Point mutations in a minibinder designed against a class IC cytochrome c

The target was a class IC cytochrome c from Alphaproteobacteria.

Target sequence: MYNFYKILIFVLLLFSNASYADDSAKGKLVAEGICSICHGINGIASSAGNSALVPNLIAQNKLYLIEKLNSYKNGKIEHHQMSLIAQMLSDDDIKNVAEWYSSIEIDIITEIEPLDY

Starting binder sequence: PRLPNGLTPAEQRRETARRHIEDLLLLQRMQRAHRRHLRRLRRARRAGNRERADEEMLAVRILRRMIEDQMRYVTATGPRDEQREAARALAAN

The two are predicted to dock like this:
Amino acid sequence: MYNFYKILIFVLLLFSNASYADDSAKGKLVAEGICSICHGINGIASSAGNSALVPNLIAQNKLYLIEKLNSYKNGKIEHHQMSLIAQMLSDDDIKNVAEWYSSIEIDIITEIEPLDY
Amino acid sequence: PRLPNGLTPAEQRRETARRHIEDLLLLQRMQRAHRRHLRRLRRARRAGNRERADEEMLAVRILRRMIEDQMRYVTATGPRDEQREAARALAAN
């Protein structure tokens, strides 16, 4: 009896963790198919092919990405490409792609030595 | 004399031409991506993988709309339009 309850709780926890990984995997698919053309698969934007500046998305705050995409989708902000893209994405697509880009970790490389006197 | 944005007319013409080339390169990348996703869609359908086919179809639909919009954009914002806008700003001064 008690052991079955512990096993059941453990199985439920495994499903919860898989759900977060599933969101990021679905987000990567959306990014590969659509977003990466301008923003890169890892959120490092190409310098070529847009008369407007294309922002990097790498490691951006998830809620910021969701809010920005919703602003394009509902017309609060207009852009000739992002408004069209956001209007064709489902709410789940928006959540998932925001998870993908926000989950990318970055690190700082410091190669400049301090000056000694 | 400088335009209201701080550029000379010659600098503005060069910037407009550079941006137009970049916009055409983006259109080319969109067209390549569209062809790639069409191939993936046909492959998924032949394999009977409905979930994969639905994912590829979404990309195909969005890319078609992006290409249509980008074509209109590059037509409307070419160097001629930028030069007309700069000329109007100069005439207003």

Nothing was measured in the laboratory; every structure and every effect was a computational prediction.

With L26I and Y73Q in place, the binder was predicted to underperform the starting design, which remained the current lead. Binder Leu26, in helix 1, had rested against target Cys38, Gly49 and Asn50. Binder Tyr73, in helix 2, had lain against target Ser51 and His80 and hydrogen-bonded to the serine. The mutant could not be placed reliably on the target, and this comparison did not separate the two mutations.

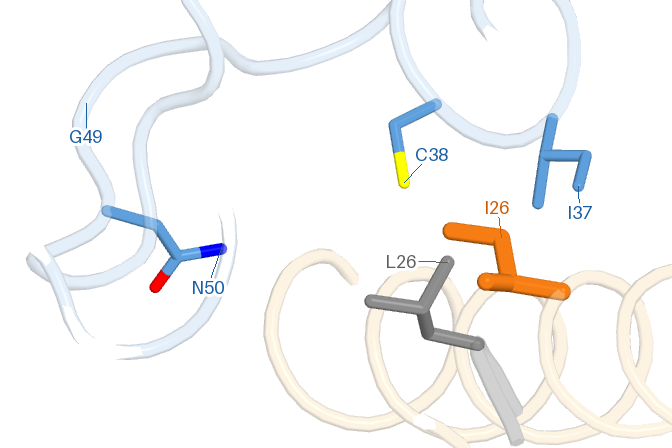
L26I in the L26I/Y73Q mutant, with the old side chain in gray, the new one in orange and target Ile37, Cys38, Gly49 and Asn50 in blue. In every panel, a dashed line is a polar contact in that particular model; the text follows the consensus of the predictions, so the two can differ.

The modelled interaction between the target and the L26I single mutant also suffered, and its binding position was uncertain. Isoleucine is as large as leucine but branches next to the backbone, so the fit against target Cys38, Gly49 and Asn50 probably depended on shape as well as hydrophobicity.

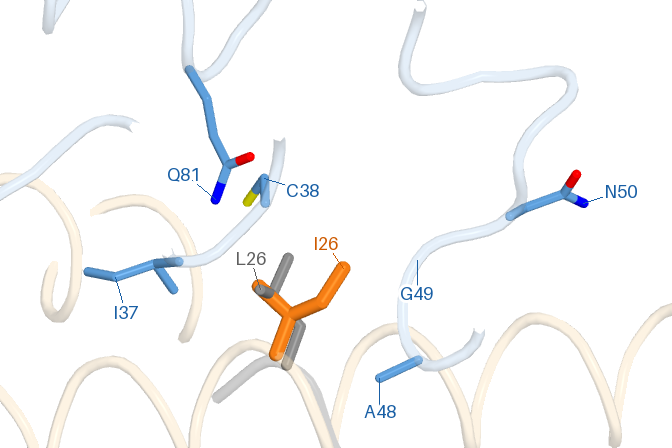
L26I alone, with target Ile37, Cys38, Ala48, Gly49, Asn50 and Gln81.

Predicted binding by the L26M mutant resembled that of the current lead, and the mutation was not kept. Methionine retained the contact with target Cys38 and exchanged Gly49 and Asn50 for Ile37, while binder Asp23 lost its hydrogen bond to the backbone of target Ser51. A flexible hydrophobic side chain apparently found a different arrangement of similar value.

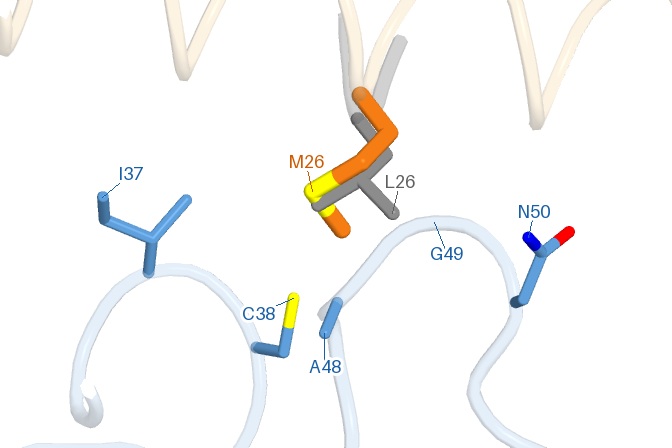
L26M with target Ile37, Cys38, Ala48, Gly49 and Asn50.

For L26A, computed affinity went down, and no dependable complex emerged. Alanine favors helices but has little surface to bury. Together with the isoleucine and methionine results, this suggested that binder position 26 needed a fairly long hydrophobic side chain without a branch at the beta carbon.

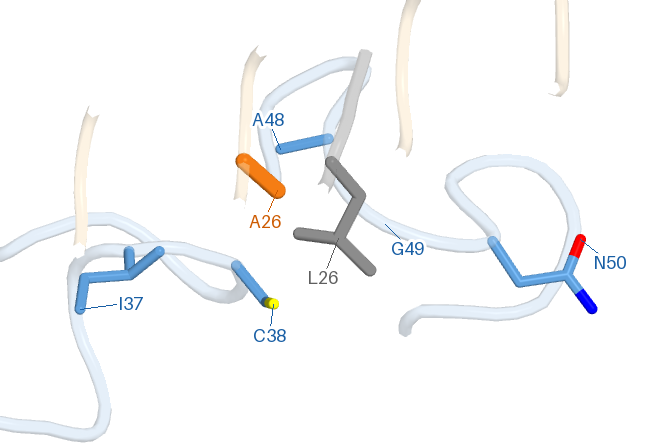
L26A with target Ile37, Cys38, Ala48, Gly49 and Asn50.

With L58I in helix 2, the binder was expected to bind less well than the current lead. Binder Leu58 had only grazed target Met88 and Asp93, and the mutant's placement was uncertain, so the contacts did not explain the decline. The lower helix propensity of isoleucine may have contributed.

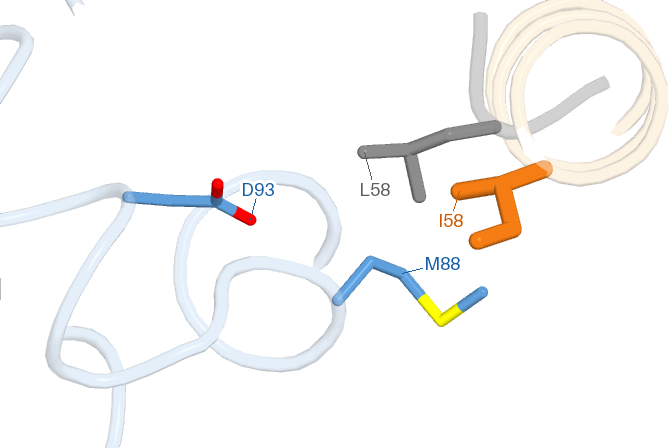
L58I with target Met88 and Asp93.

The predicted interaction between the target and the R52L/Q70T mutant weakened, leaving no well-defined binding mode. In helix 2, binder Arg52 had been in marginal contact with target Leu29, whereas binder Gln70 had hydrogen-bonded to target Gln81. Threonine may have been too short to preserve that bond, although neither mutation was examined alone.

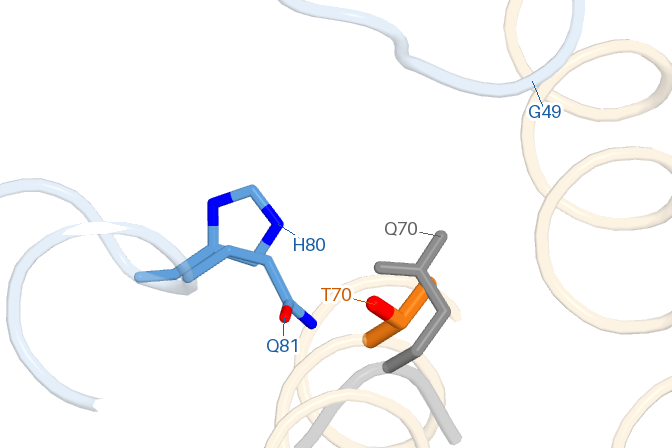
Q70T with target Gly49, His80 and Gln81, the mutant superimposed on the earlier design's pose.

Modelled binding by the R29T mutant trailed that of the current lead. Binder Arg29, in helix 1, had formed a hydrogen bond to the backbone of target Ala48. The new contacts could not be assigned, but a threonine hydroxyl sits close to its own helix and was unlikely to span the same distance.

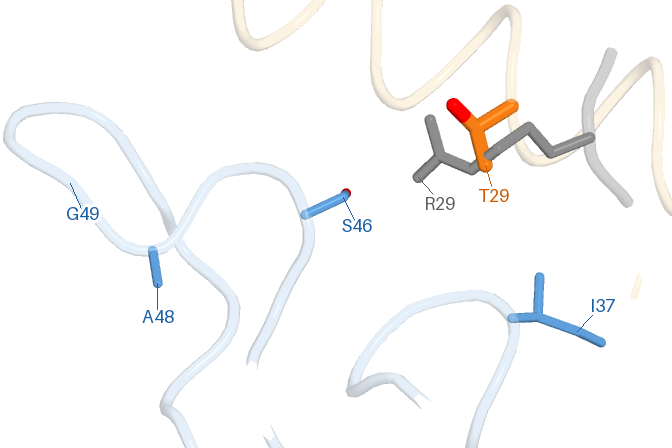
R29T with target Ile37, Ser46, Ala48 and Gly49.

The E55D mutant registered a drop in predicted affinity. Binder Glu55, in helix 2, had just brushed target Leu29, and aspartate kept the charge while removing a methylene group. With so faint an original contact and no trustworthy model of the new complex, the cause remained unclear.

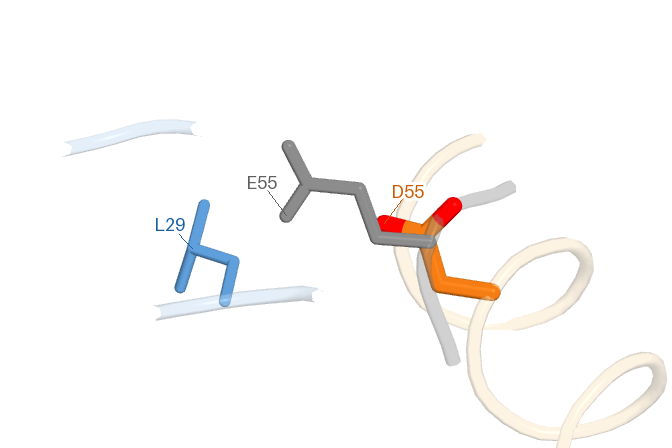
E55D with target Leu29.

With R29W and Y73N in place, the binder was predicted to fall short of the current lead, and its orientation on the target was unresolved. Tryptophan put a rigid ring system where arginine had bonded to the backbone of target Ala48. Asparagine removed the aromatic ring that had met target Ser51 and His80. Either change, or both, could have been responsible.

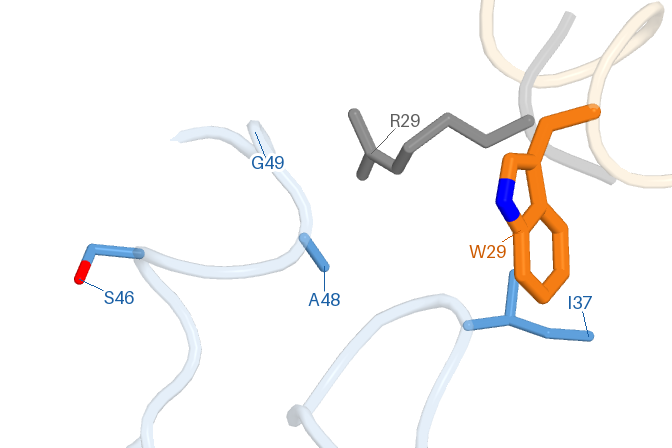
R29W with target Ile37, Ser46, Ala48 and Gly49.

The computed interaction between the target and the R29L mutant suffered, and no reliable contacts could be read. Leucine suits a helix, but its side chain cannot donate a hydrogen bond. Since threonine had also been unfavorable, binder position 29 seemed to need both length and a donor to engage the backbone of target Ala48.

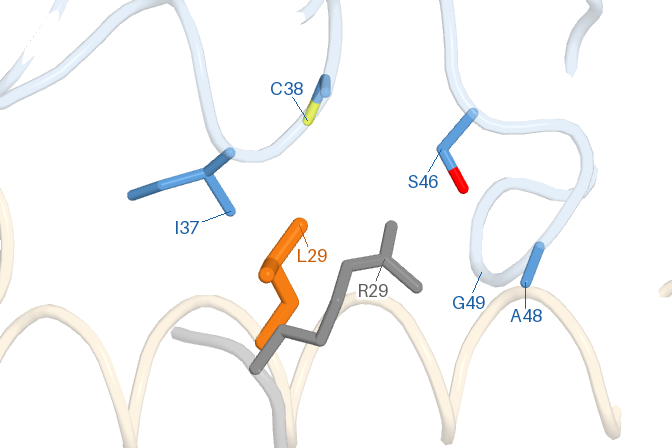
R29L with target Ile37, Cys38, Ser46, Ala48 and Gly49, the mutant overlaid on the earlier design's pose.

Predicted binding by the E55F mutant far surpassed that of the current lead. Where glutamate had scarcely reached target Leu29, phenylalanine packed against both Leu29 and Val30. These nonpolar residues lie in a target helix, and covering them with an aromatic ring in place of a carboxylate probably buried hydrophobic surface without the cost of stripping water from a charge. Hydrogen bonds also appeared elsewhere, from binder Glu22 to the backbone of target Gly49 and from binder Asp69 to target His80, suggesting that the wider interface had adjusted. The E55F mutant became the current lead.

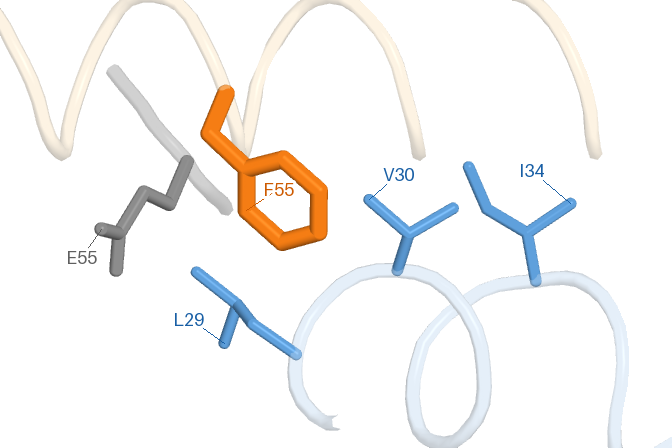
E55F with target Leu29, Val30 and Ile34.

When L58F and D69T were added, computed affinity went up. Binder Phe58 lay against target Ile34, whereas leucine had only skimmed target Met88 and Asp93. Farther along helix 2, binder Thr69 gave up the aspartate's hydrogen bonds to target His80 and Gln81 but packed against both residues. In helix 1, binder Arg19 lost contact with target Asn50, and binder Glu22 and Asp23 lost their bonds to the backbones of target Gly49 and Asn50, respectively. The added packing may have outweighed these losses, but the gain could not be assigned to either mutation. Both were carried forward with E55F in the current lead.

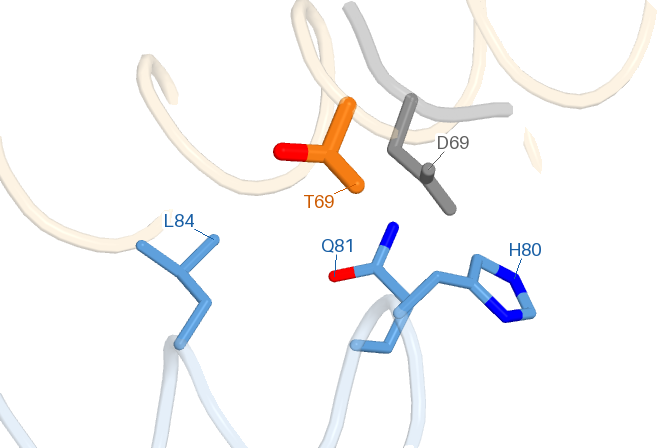
D69T with target His80, Gln81 and Leu84.

With M66L in place, the binder was predicted to underperform the current lead. Binder Met66, in helix 2, had contacted target Ile85 and made a backbone hydrogen bond to target Gln81. Leucine touched target Gln81, Leu84 and Ile85, but the hydrogen bond disappeared, as did the packing of binder Thr69 against Gln81. Renewed contacts from binder Glu22 and Asp23 to target Gly49, Asn50 and Ser51 did not compensate. The branched side chain may have altered how helix 2 was seated.

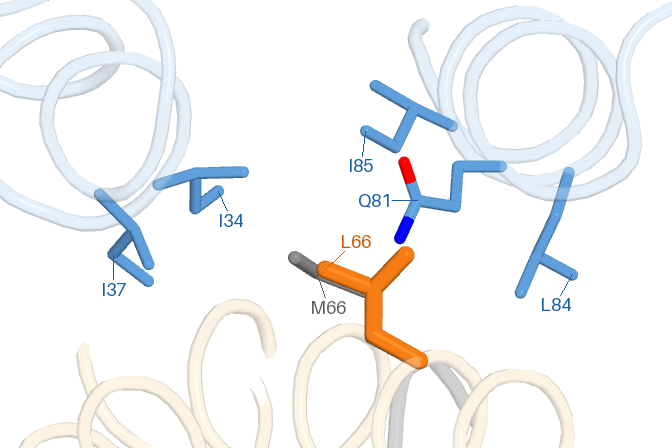
M66L with target Ile34, Ile37, Gln81, Leu84 and Ile85.

The modelled interaction between the target and the A59V/G78Y mutant was essentially unaffected, and neither mutation was retained. In helix 2, binder Val59 met target Gly33, replacing the alanine's glancing contact with target Ile34. Binder position 78, in a loop, had no persistent partner as either glycine or tyrosine. Binder Glu22 gained contact with target Gly49, but binder His37 lost its packing and hydrogen bond at target Gly33, so the gains and losses may have cancelled.

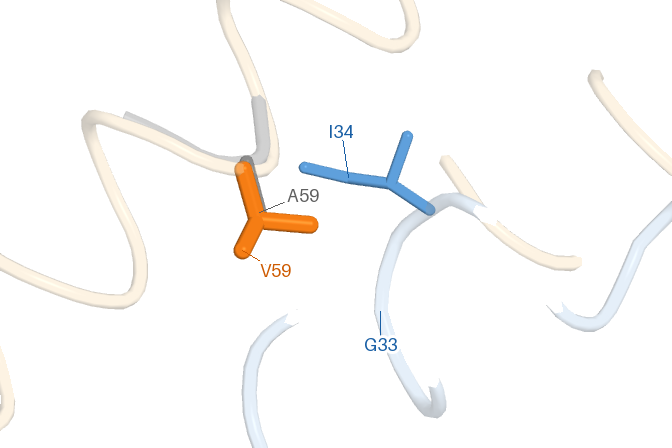
A59V with target Gly33 and Ile34.

Predicted binding by the F55A/T69V mutant fell far behind that of the current lead. Binder Ala55 kept none of the phenylalanine's packing against target Leu29 and Val30, whereas binder Val69 retained target His80 and Gln81 and added Leu84. Binder Ala59 gained contact with target Gly33, and binder His37 lost its bond to that residue's backbone. Given the effect of E55F alone, removal of the ring was the likelier cause, although a contribution from T69V could not be excluded.

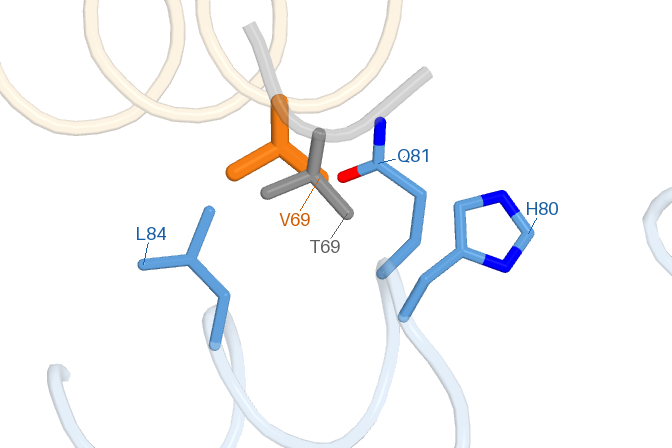
T69V with target His80, Gln81 and Leu84.

For E22L with Q70F, expected affinity dropped sharply, and no credible binding position was found. Binder Glu22 had been only lightly in touch with target Ser51, while binder Gln70 had hydrogen-bonded to target Gln81. A phenyl ring cannot replace that amide interaction and may have crowded the site. The result was consistent with the earlier mutant containing Q70T, but each carried a second mutation.

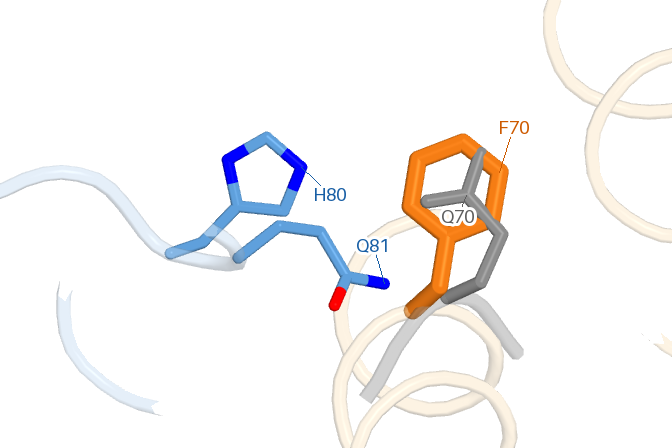
Q70F with target His80 and Gln81, the mutant superimposed on the earlier design's pose.

With I62Q and R65W in helix 2, the binder was predicted to bind much more weakly than the current lead, and its contacts could not be established. Binder Ile62 had bridged target Ile34 and Met88, and binder Arg65 had lain along target Leu84 and Met88, presumably using its aliphatic stem. A polar amide may have suited this hydrophobic patch poorly, and tryptophan may have been too bulky, but their effects were not separated.

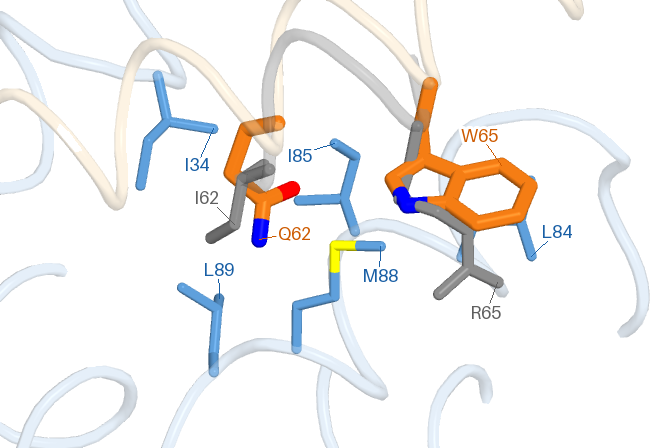
I62Q and R65W with target Ile34, Leu84, Ile85, Met88 and Leu89.

The computed interaction between the target and the L63N mutant weakened. Binder Leu63, in helix 2, had packed against target Ile37, whereas asparagine formed a hydrogen bond to the backbone of target Gly33. Because an amide must give up bonds to water on burial, the new bond probably did not repay the lost hydrophobic contact.

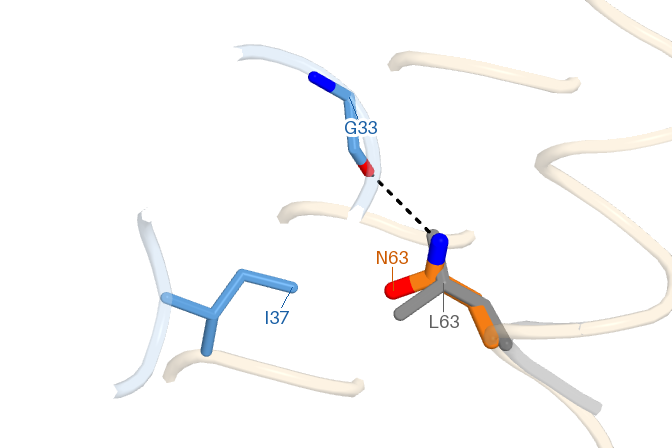
L63N with target Gly33 and Ile37.

Modelled binding by the Q70M/Y73M mutant trailed that of the current lead by a wide margin, and the complex was poorly defined. The methionines replaced the binder amide that had bonded to target Gln81 and the ring that had rested on target His80. Flexible hydrophobic side chains seemed a poor match for this more polar patch, although the share of each mutation was unknown.

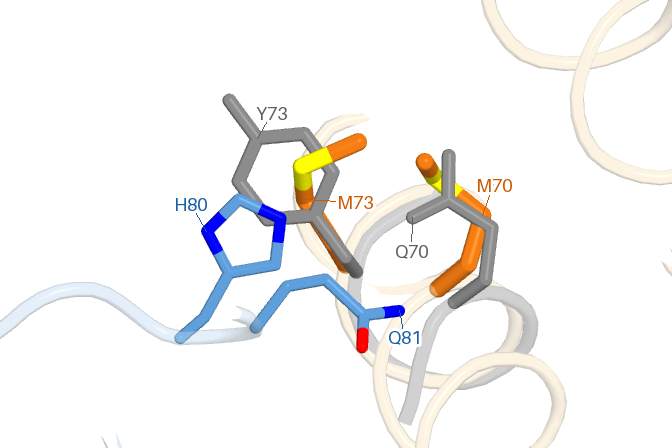
Y73M and Q70M with target His80 and Gln81, the mutant overlaid on the earlier design's pose.

The best design overall carried E55F, L58F and D69T. It was predicted to bind far better than the starting design, and its interface was modelled with confidence.

Final binder sequence: PRLPNGLTPAEQRRETARRHIEDLLLLQRMQRAHRRHLRRLRRARRAGNRERADFEMFAVRILRRMIETQMRYVTATGPRDEQREAARALAAN

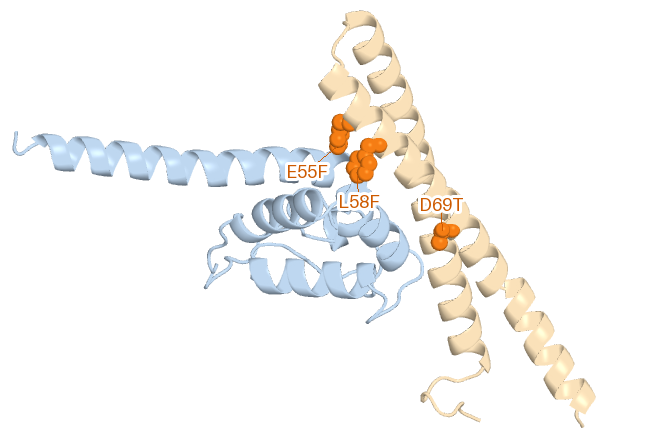
The whole final complex, with the target in pale blue, the binder in pale orange and the side chains changed by E55F, L58F and D69T as orange spheres.

Taken together, the predictions favored a binder whose second helix covered the nonpolar surface of the target's helices. The clearest preference was for phenylalanine at binder position 55, against target Leu29 and Val30. Single mutants also supported binder Leu63 on target Ile37 and the unbranched binder Met66 on target Ile85. Evidence for the rest of this helix came largely from double mutants and was less certain. It favored binder Phe58 and Ile62 over target Ile34, the long binder Arg65 along target Leu84 and Met88, and a small Thr69, a hydrogen-bonding Gln70 and an aromatic Tyr73 on the binder opposite target His80 and Gln81.

In helix 1, the predictions favored leucine or methionine at binder position 26, beside target Cys38, and arginine at binder position 29, which in the final design reached the backbones of target Ile37 and Ala48. Binder Ala33 and His37 contacted target Ile37 and Gly33, respectively, but were never varied. The predictions argued against an acidic side chain at binder position 55, isoleucine at 26 or 58, alanine at 26 and probably 55, shorter residues at 29, leucine at 66, and polar amides within the hydrophobic patch, even where they gained a hydrogen bond.